A helical minibinder against PyrR

This site on the bifunctional protein PyrR poses a problem of mixed chemistry. A binder must cover the exposed prolines and other nonpolar side chains of a long loop, along with aromatic rings on nearby helices, while accommodating acidic groups and open backbone.

Target sequence: MSLPNPAELISQMAIRLKAHLEHRGISDPRYIGIRTGGVWVAQALLEALGSQSPLGTLDVSFYRDDFSQNGLHPQVRPSALPFEIEGQHLVLIDDVLMSGRTIRAAMNELFDYGRPASVTLVCLLDLDAAELPIRPNVVGATLTLAAHERVKLSGPSPLQLELQDLAL

Starting binder sequence: GEEERRRAEKARARAVIRQIKKNFARVYLAKIKIAETGGEERERDKRRKASLIEEIRGLLEELRELFKRHPEFMSYYEQLLGIYRQQ

Co-folded model of the target and the binder:
């Protein structure tokens, strides 16, 4: 299986996102990337859009078991939102949508800060494996992986998709 | 029993950690507003930032007490304390 080129996908995503926002009448969206890969995708997306908009970041690691039972200590990075959330039209960006649990966690955190007017979900990859009714409004590519396969985005420069075979 | 008390302490610790992280994000926004404004609005934002930092301090004190019987979680507390000290 050959993996798609992230830079090429992001260029196409920028075009589709712009059209989506124009169709919805959204002229001043606020961009938020989910740490870590979503922030990398968001930075590249803003560059492709030619936008100077500030980028917010969310750290949703807390919504998993932050009290590691296996001796690993999770790294803590507070969310950084350089704009109000209340009443804003948000563009929420992640790298890989799998179960949808990360997106649900991000939504929970965003609504703690205020009630946005809308949220547009953008993902580089959709693994078609959602366990929640969560779907991106803009997606780079949809991939179906075997049970022993994982995909990982590395970056930030360059952005590369890596297929990991857990059986090997 | 003792197991129930440990669960309650962990649940409270989760709530405290959540509030600390939210207040860190609010401090971040307050810093942006202070840099972009002046006059009375800037002074209100400075007071808001100071109030948030004081709330974080109190929450960290509570978290440290909660973790006295959970030394395996002190590394996480130290990370939060480190972030606080940079504020």
């Amino acid at each position: 299986m050959s993996l798609p080129n992230p830079a090429e996908l992001i260029s196409q995503m920028a075009i589709r996102l712009k059209a989506h926002l124009e169709h919805r009448g959204i002229s001043d969206p606020r961009y938020i990337g989910i740490r870590t890969g979503g922030v990398w995708v968001a930075q590249a997306l803003l560059e492709a859009l030619g936008s100077q908009s500030p980028l917010g970041t969310l750290d949703v690691s807390f919504y998993r078991d932050d009290f590691s039972q296996n001796g690993l200590h999770p790294q803590v990075r507070p969310s950084a939102l350089p704009f109000e959330i209340e009443g804003q039209h948000l563009v929420l960006i992640d790298d890989v949508l799998m179960s949808g649990r990360t997106i649900r966690a991000a939504m929970n955190e965003l609504f703690d800060y205020g009630r946005p007017a809308s949220v547009t979900l953008v993902c580089l990859l959709d693994l078609d494996a959602a366990e929640l009714p969560i779907r991106p409004n803009v997606v780079g590519a949809t991939l179906t992986l075997a049970a022993h396969e994982r995909v990982k985005l590395s970056g930030p420069s360059p952005l590369q998709l890596e297929l990991q075979d857990l059986a090997l | 029993g003792e197991e129930e008390r440990r669960r309650a302490e962990k649940a409270r610790a989760r709530a405290v950690i959540r509030q600390i992280k939210k207040n860190f994000a609010r401090v971040y926004l307050a810093k942006i507003k202070i840099a972009e404004t002046g006059g009375e609005e800037r002074e209100r934002d400075k007071r808001r930032k100071a109030s948030l930092i004081e709330e974080i301090r109190g929450l960290l004190e509570e978290l440290r007490e909660l973790f006295k019987r959970h030394p395996e979680f002190m590394s996480y507390y130290e990370q939060l304390l480190g972030i606080y000290r940079q504020q």

The structures and binding effects described here are computed, and would need confirming by experiment. Every replacement is made in the binder and judged against the running best, initially the starting design.

Design 1. Here K22H and L29Q are examined together. In helix 1, K22 lies against target D112 and Y113, and L29 against target P82, F83 and E84. Predicted binding is greatly diminished, and no reliable pose emerges. Putting a polar amide on the proline and phenylalanine patch may be costly, but the pair cannot be separated here.

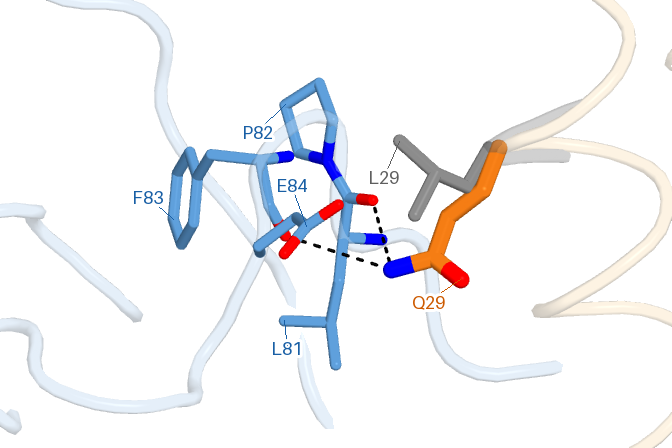
L29Q beside target L81, P82, F83 and E84, with the old side chain gray, the new one orange and target residues blue. These views use one predicted model apiece and draw its polar contacts as dashes; the text follows the consensus of the predictions, so the two can differ.

Design 2. L80, in helix 3, rests on target V76. With L80R, the binder's modelled hold loosens sharply. The binder can no longer be placed with confidence, probably because a long, charged side chain fits poorly against valine.

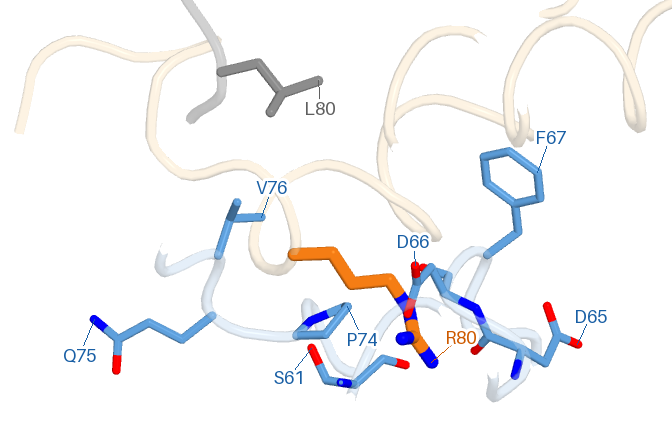
L80R laid onto the earlier design's pose, near target D65, F67, P74 and V76.

Design 3. A25, in helix 1, sits against target S79 and Y113. With A25F, predicted binding goes down steeply. No dependable pose remains, which suggests that a space suited to a methyl group cannot take a phenyl ring.

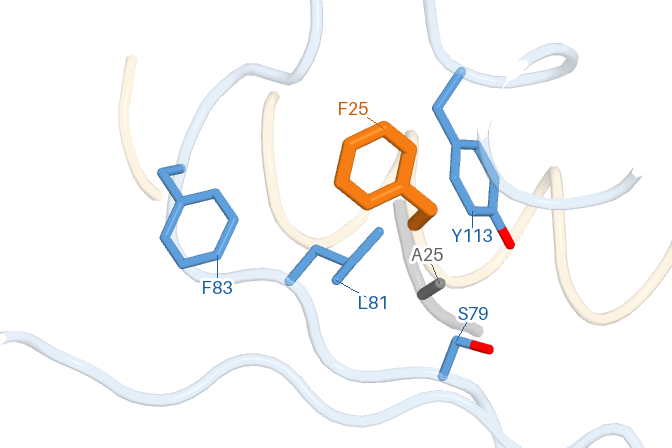
A25F among target S79, L81, F83 and Y113.

Design 4. Q79, in helix 3, hydrogen-bonds to the target backbone at P74 and V76 and leans on that valine. According to the structural model, Q79L decreases binding. Leucine keeps the valine contact but cannot make those bonds, the likely cost. New hydrogen bonds from binder R18 to target Y63, and from binder K21 to the target D59 backbone, apparently do not compensate.

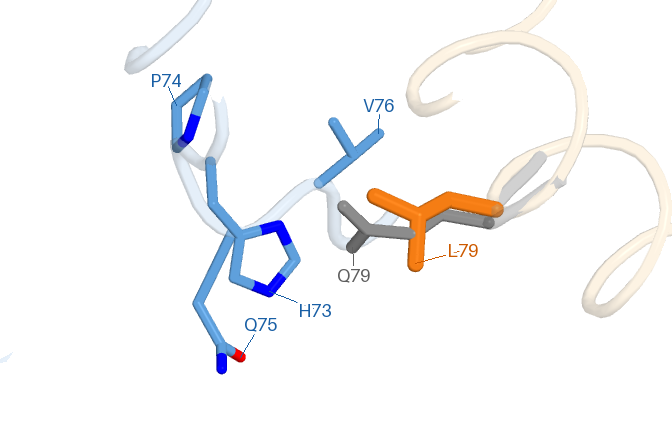
Q79L alongside target H73, P74, Q75 and V76.

Design 5. D45, in helix 2, has no stable contact with the target. With D45W, the modelled complex seems more tightly bound, and this becomes the running best. Tryptophan only grazes target E84. Binder Y76 gains a hydrogen bond to target D65, while it and binder Q79 lose their contacts with target P74. Removing a negative charge near that glutamate may help, though the contacts offer no clear explanation.

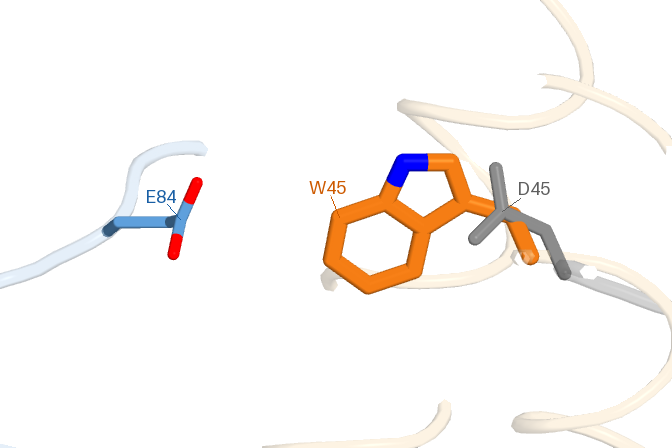
D45W near target E84.

Design 6. Y28, in helix 1, spans target A80, L81 and P82, while S75, in helix 3, now has no consistent partner. With Y28H and S75E, the predicted association seems to deteriorate. Histidine retains only target A80, and glutamate brushes target H73 and P74. Binder R18 and K22 pick up target Y63, and binder Q79 regains its lost backbone bond, but binder Y76 releases target D65. Reduced loop coverage is a plausible cause, although either replacement could contribute.

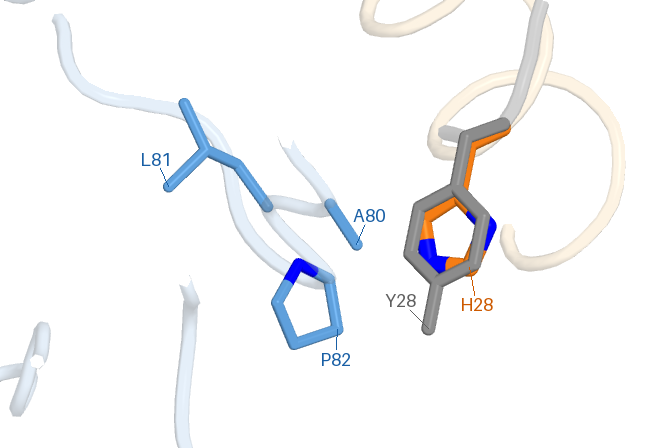
Y28H beside target A80, L81 and P82.

Design 7. Here I32V is examined, at a helix 1 position touching target P82. Predicted binding is enhanced, and the replacement joins D45W in the running best. Valine touches the same proline. The smaller branched side chain may seat more comfortably, but the unchanged contacts leave the gain unexplained.

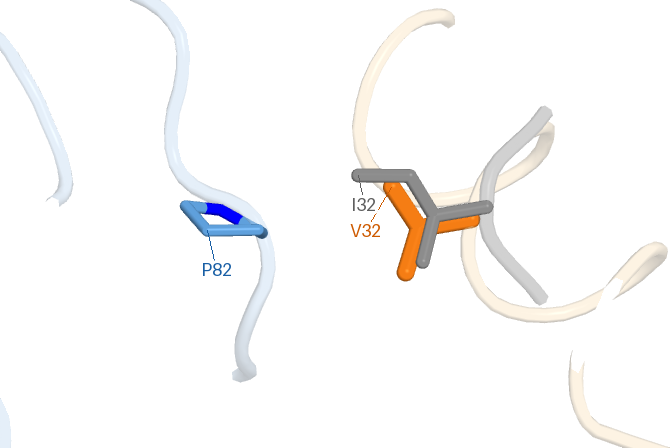
I32V next to target P82.

Design 8. Binder Y28 still covers target A80, L81 and P82. With Y28H alone, the computed hold on the target loosens. Histidine reaches the alanine and leucine but misses the proline, so tyrosine's larger, less polar ring probably makes the better cover. This replacement could therefore account for the loss in design 6 without S75E.

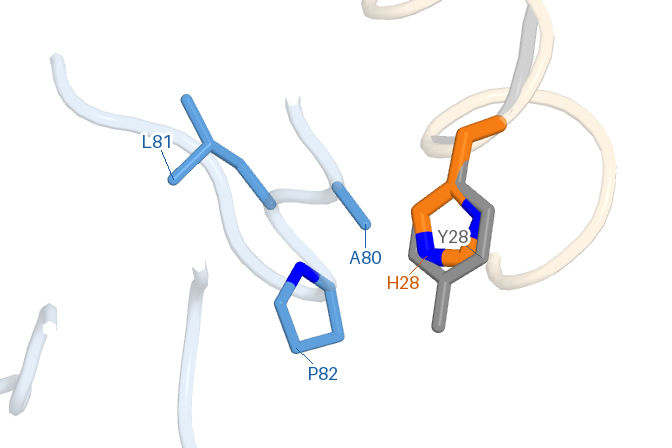
Y28H with target A80, L81 and P82.

Design 9. Binder K22 contacts target Y113 and now forms a salt bridge with target D112. With K22T, predicted binding stays about level, and lysine is kept. Threonine touches both residues without the bridge, while binder K21 trades its salt bridge with target D59 for a bond to that residue's backbone. The charge at position 22 seems dispensable, which casts more suspicion on L29Q in design 1 without clearing histidine.

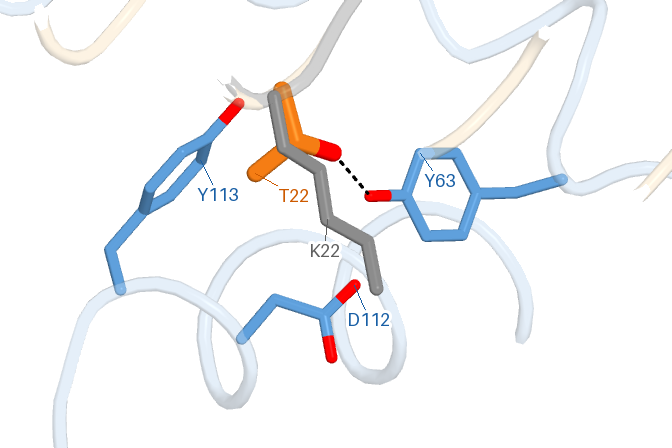
K22T near target Y63, D112 and Y113.

Design 10. I17, in helix 1, nestles against target F62 and F67. According to the structural model, I17L leaves binding essentially unaffected, and it is not carried forward. Leucine meets both rings, suggesting that nonpolar character matters more here than branching.

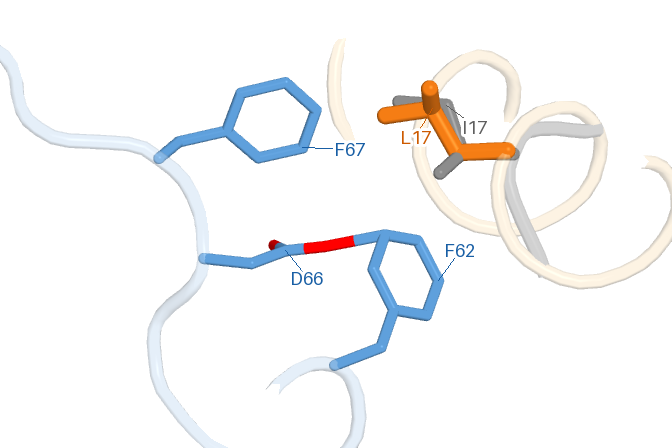
I17L beside target F62, D66 and F67.

Design 11. K21, in helix 1, forms a salt bridge with target D59 and lies along target F62 and V76. The binder's own F67, in helix 2, makes no lasting target contact. With K21L and F67A, the modelled complex seems more tightly bound, and both enter the running best. Leucine gives up the bridge, keeps the nonpolar contacts and adds target P78. Binder R14 gains target S68, while binder F73 loses target F67. Leucine plausibly suits these hydrophobic surroundings better than lysine, but neither replacement can be credited alone.

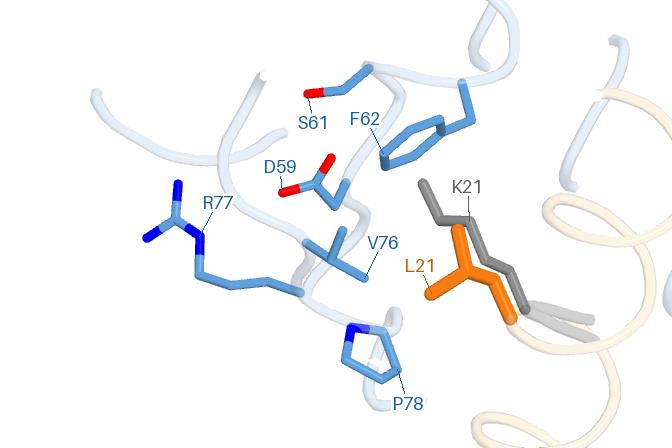
K21L among target D59, F62, V76 and P78.

Design 12. Binder S75 remains without a regular target partner. With S75Q, the predicted association seems to hold, and serine stays. Glutamine lies against target H73 and hydrogen-bonds to it, and binder R18 reaches target Y63. The new bond may merely replace one with water.

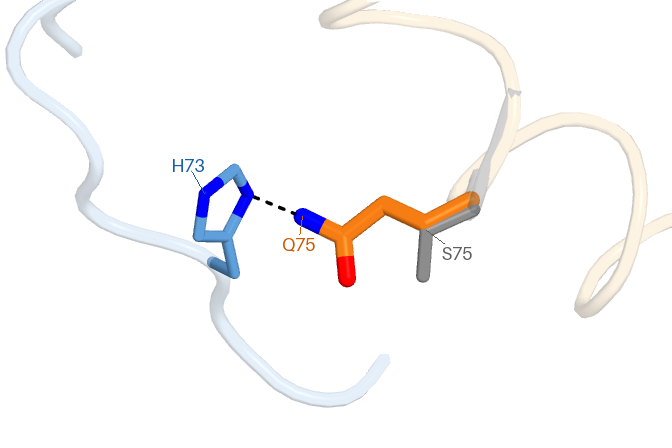
S75Q next to target H73.

Design 13. Here Y28R is examined, replacing the ring that covers target A80, L81 and P82. Predicted binding is greatly diminished. Arginine touches target P78 and A80 and hydrogen-bonds to the target backbone at P78 and S79, abandoning L81 and P82. Binder L21 also loses target V76, and binder K22 its salt bridge. As with histidine, uncovering target P82 is a likely cost, which the added hydrogen bonds apparently cannot repay.

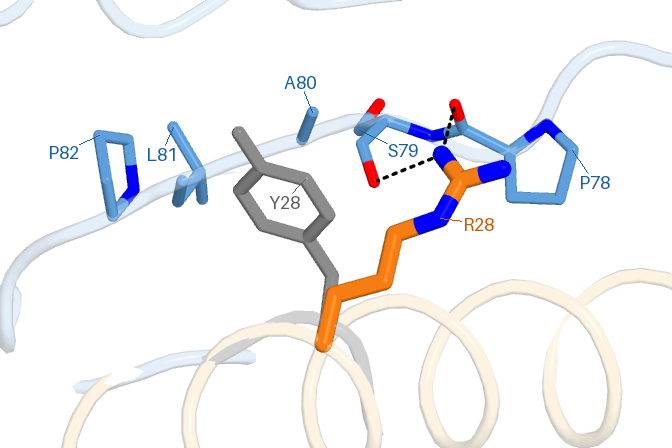
Y28R along target P78, S79, A80, L81 and P82.

Design 14. K10, in helix 1, does not steadily engage the target. With K10Y, the binder's computed hold is about unchanged, so lysine remains. Tyrosine skims target S68 as binder R14 loses that residue, probably an even exchange at the rim.

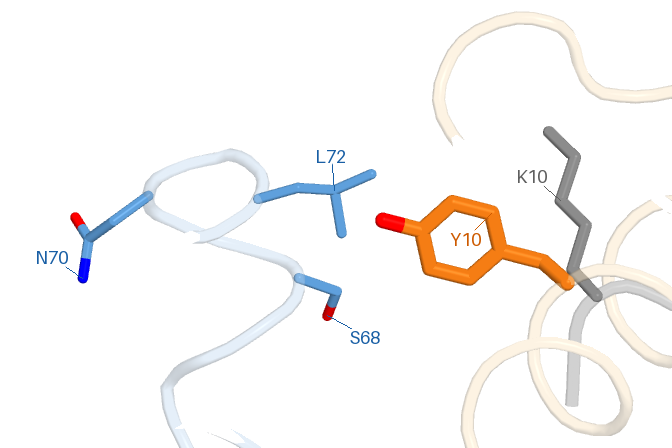
K10Y near target S68, N70 and L72.

Design 15. Binder I17 now rests on target F62, and binder L80 on target V76. With I17V and L80I, predicted binding stays roughly where it was, and neither is kept. The new valine keeps its contact, but the isoleucine scarcely reaches its partner. Binder R18 shifts from target F62 to Y63, and binder L21 loses target P78. The pair is probably tolerated because both side chains remain aliphatic.

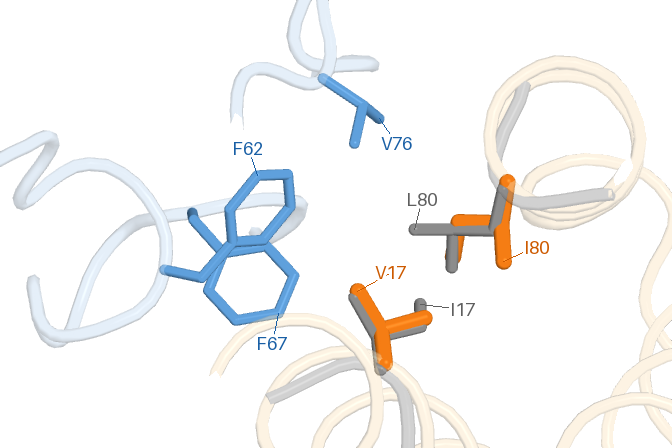
I17V and L80I with target F62, F67 and V76.

The overall best is design 11, which carries K21L, I32V, D45W and F67A. It has a confidently modelled interface and is predicted to bind far better than the start.

Final binder sequence: GEEERRRAEKARARAVIRQILKNFARVYLAKVKIAETGGEERERWKRRKASLIEEIRGLLEELRELAKRHPEFMSYYEQLLGIYRQQ

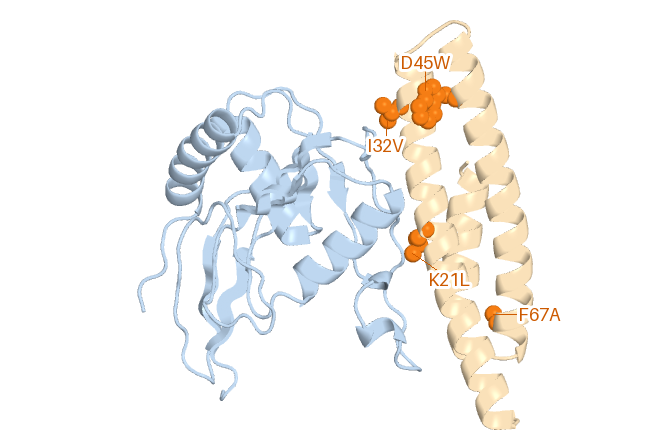
The whole final complex, with the target pale blue, the binder pale orange and side chains that differ from the start as orange spheres.

The predictions favor a largely nonpolar face on binder helix 1. They prefer tyrosine at 28 over target A80, L81 and P82, supported by leucine at 29 and valine at 32, and a small residue at 25 against target S79 and Y113. Position 17 accepts several aliphatic side chains against target F62. Leucine at 21, covering target F62, V76 and P78, is favored at least alongside alanine at binder position 67. At the edge, position 45 does better with tryptophan than aspartate.

From helix 3, they favor glutamine at 79 to bond with the target's loop backbone, and an aliphatic residue at 80 against target V76. Binder F24 and I83 on target P78, and binder Y76 among target F62, F67, H73 and V76, also line the interface, though their preferences are untested. The changes to avoid, on these predictions, are bulk at 25, arginine at 80, histidine or arginine at 28, loss of the amide at 79 and possibly a polar residue at 29. Extra hydrogen bonds alone bring no dependable gain in modelled binding, especially when they cost nonpolar cover of the loop.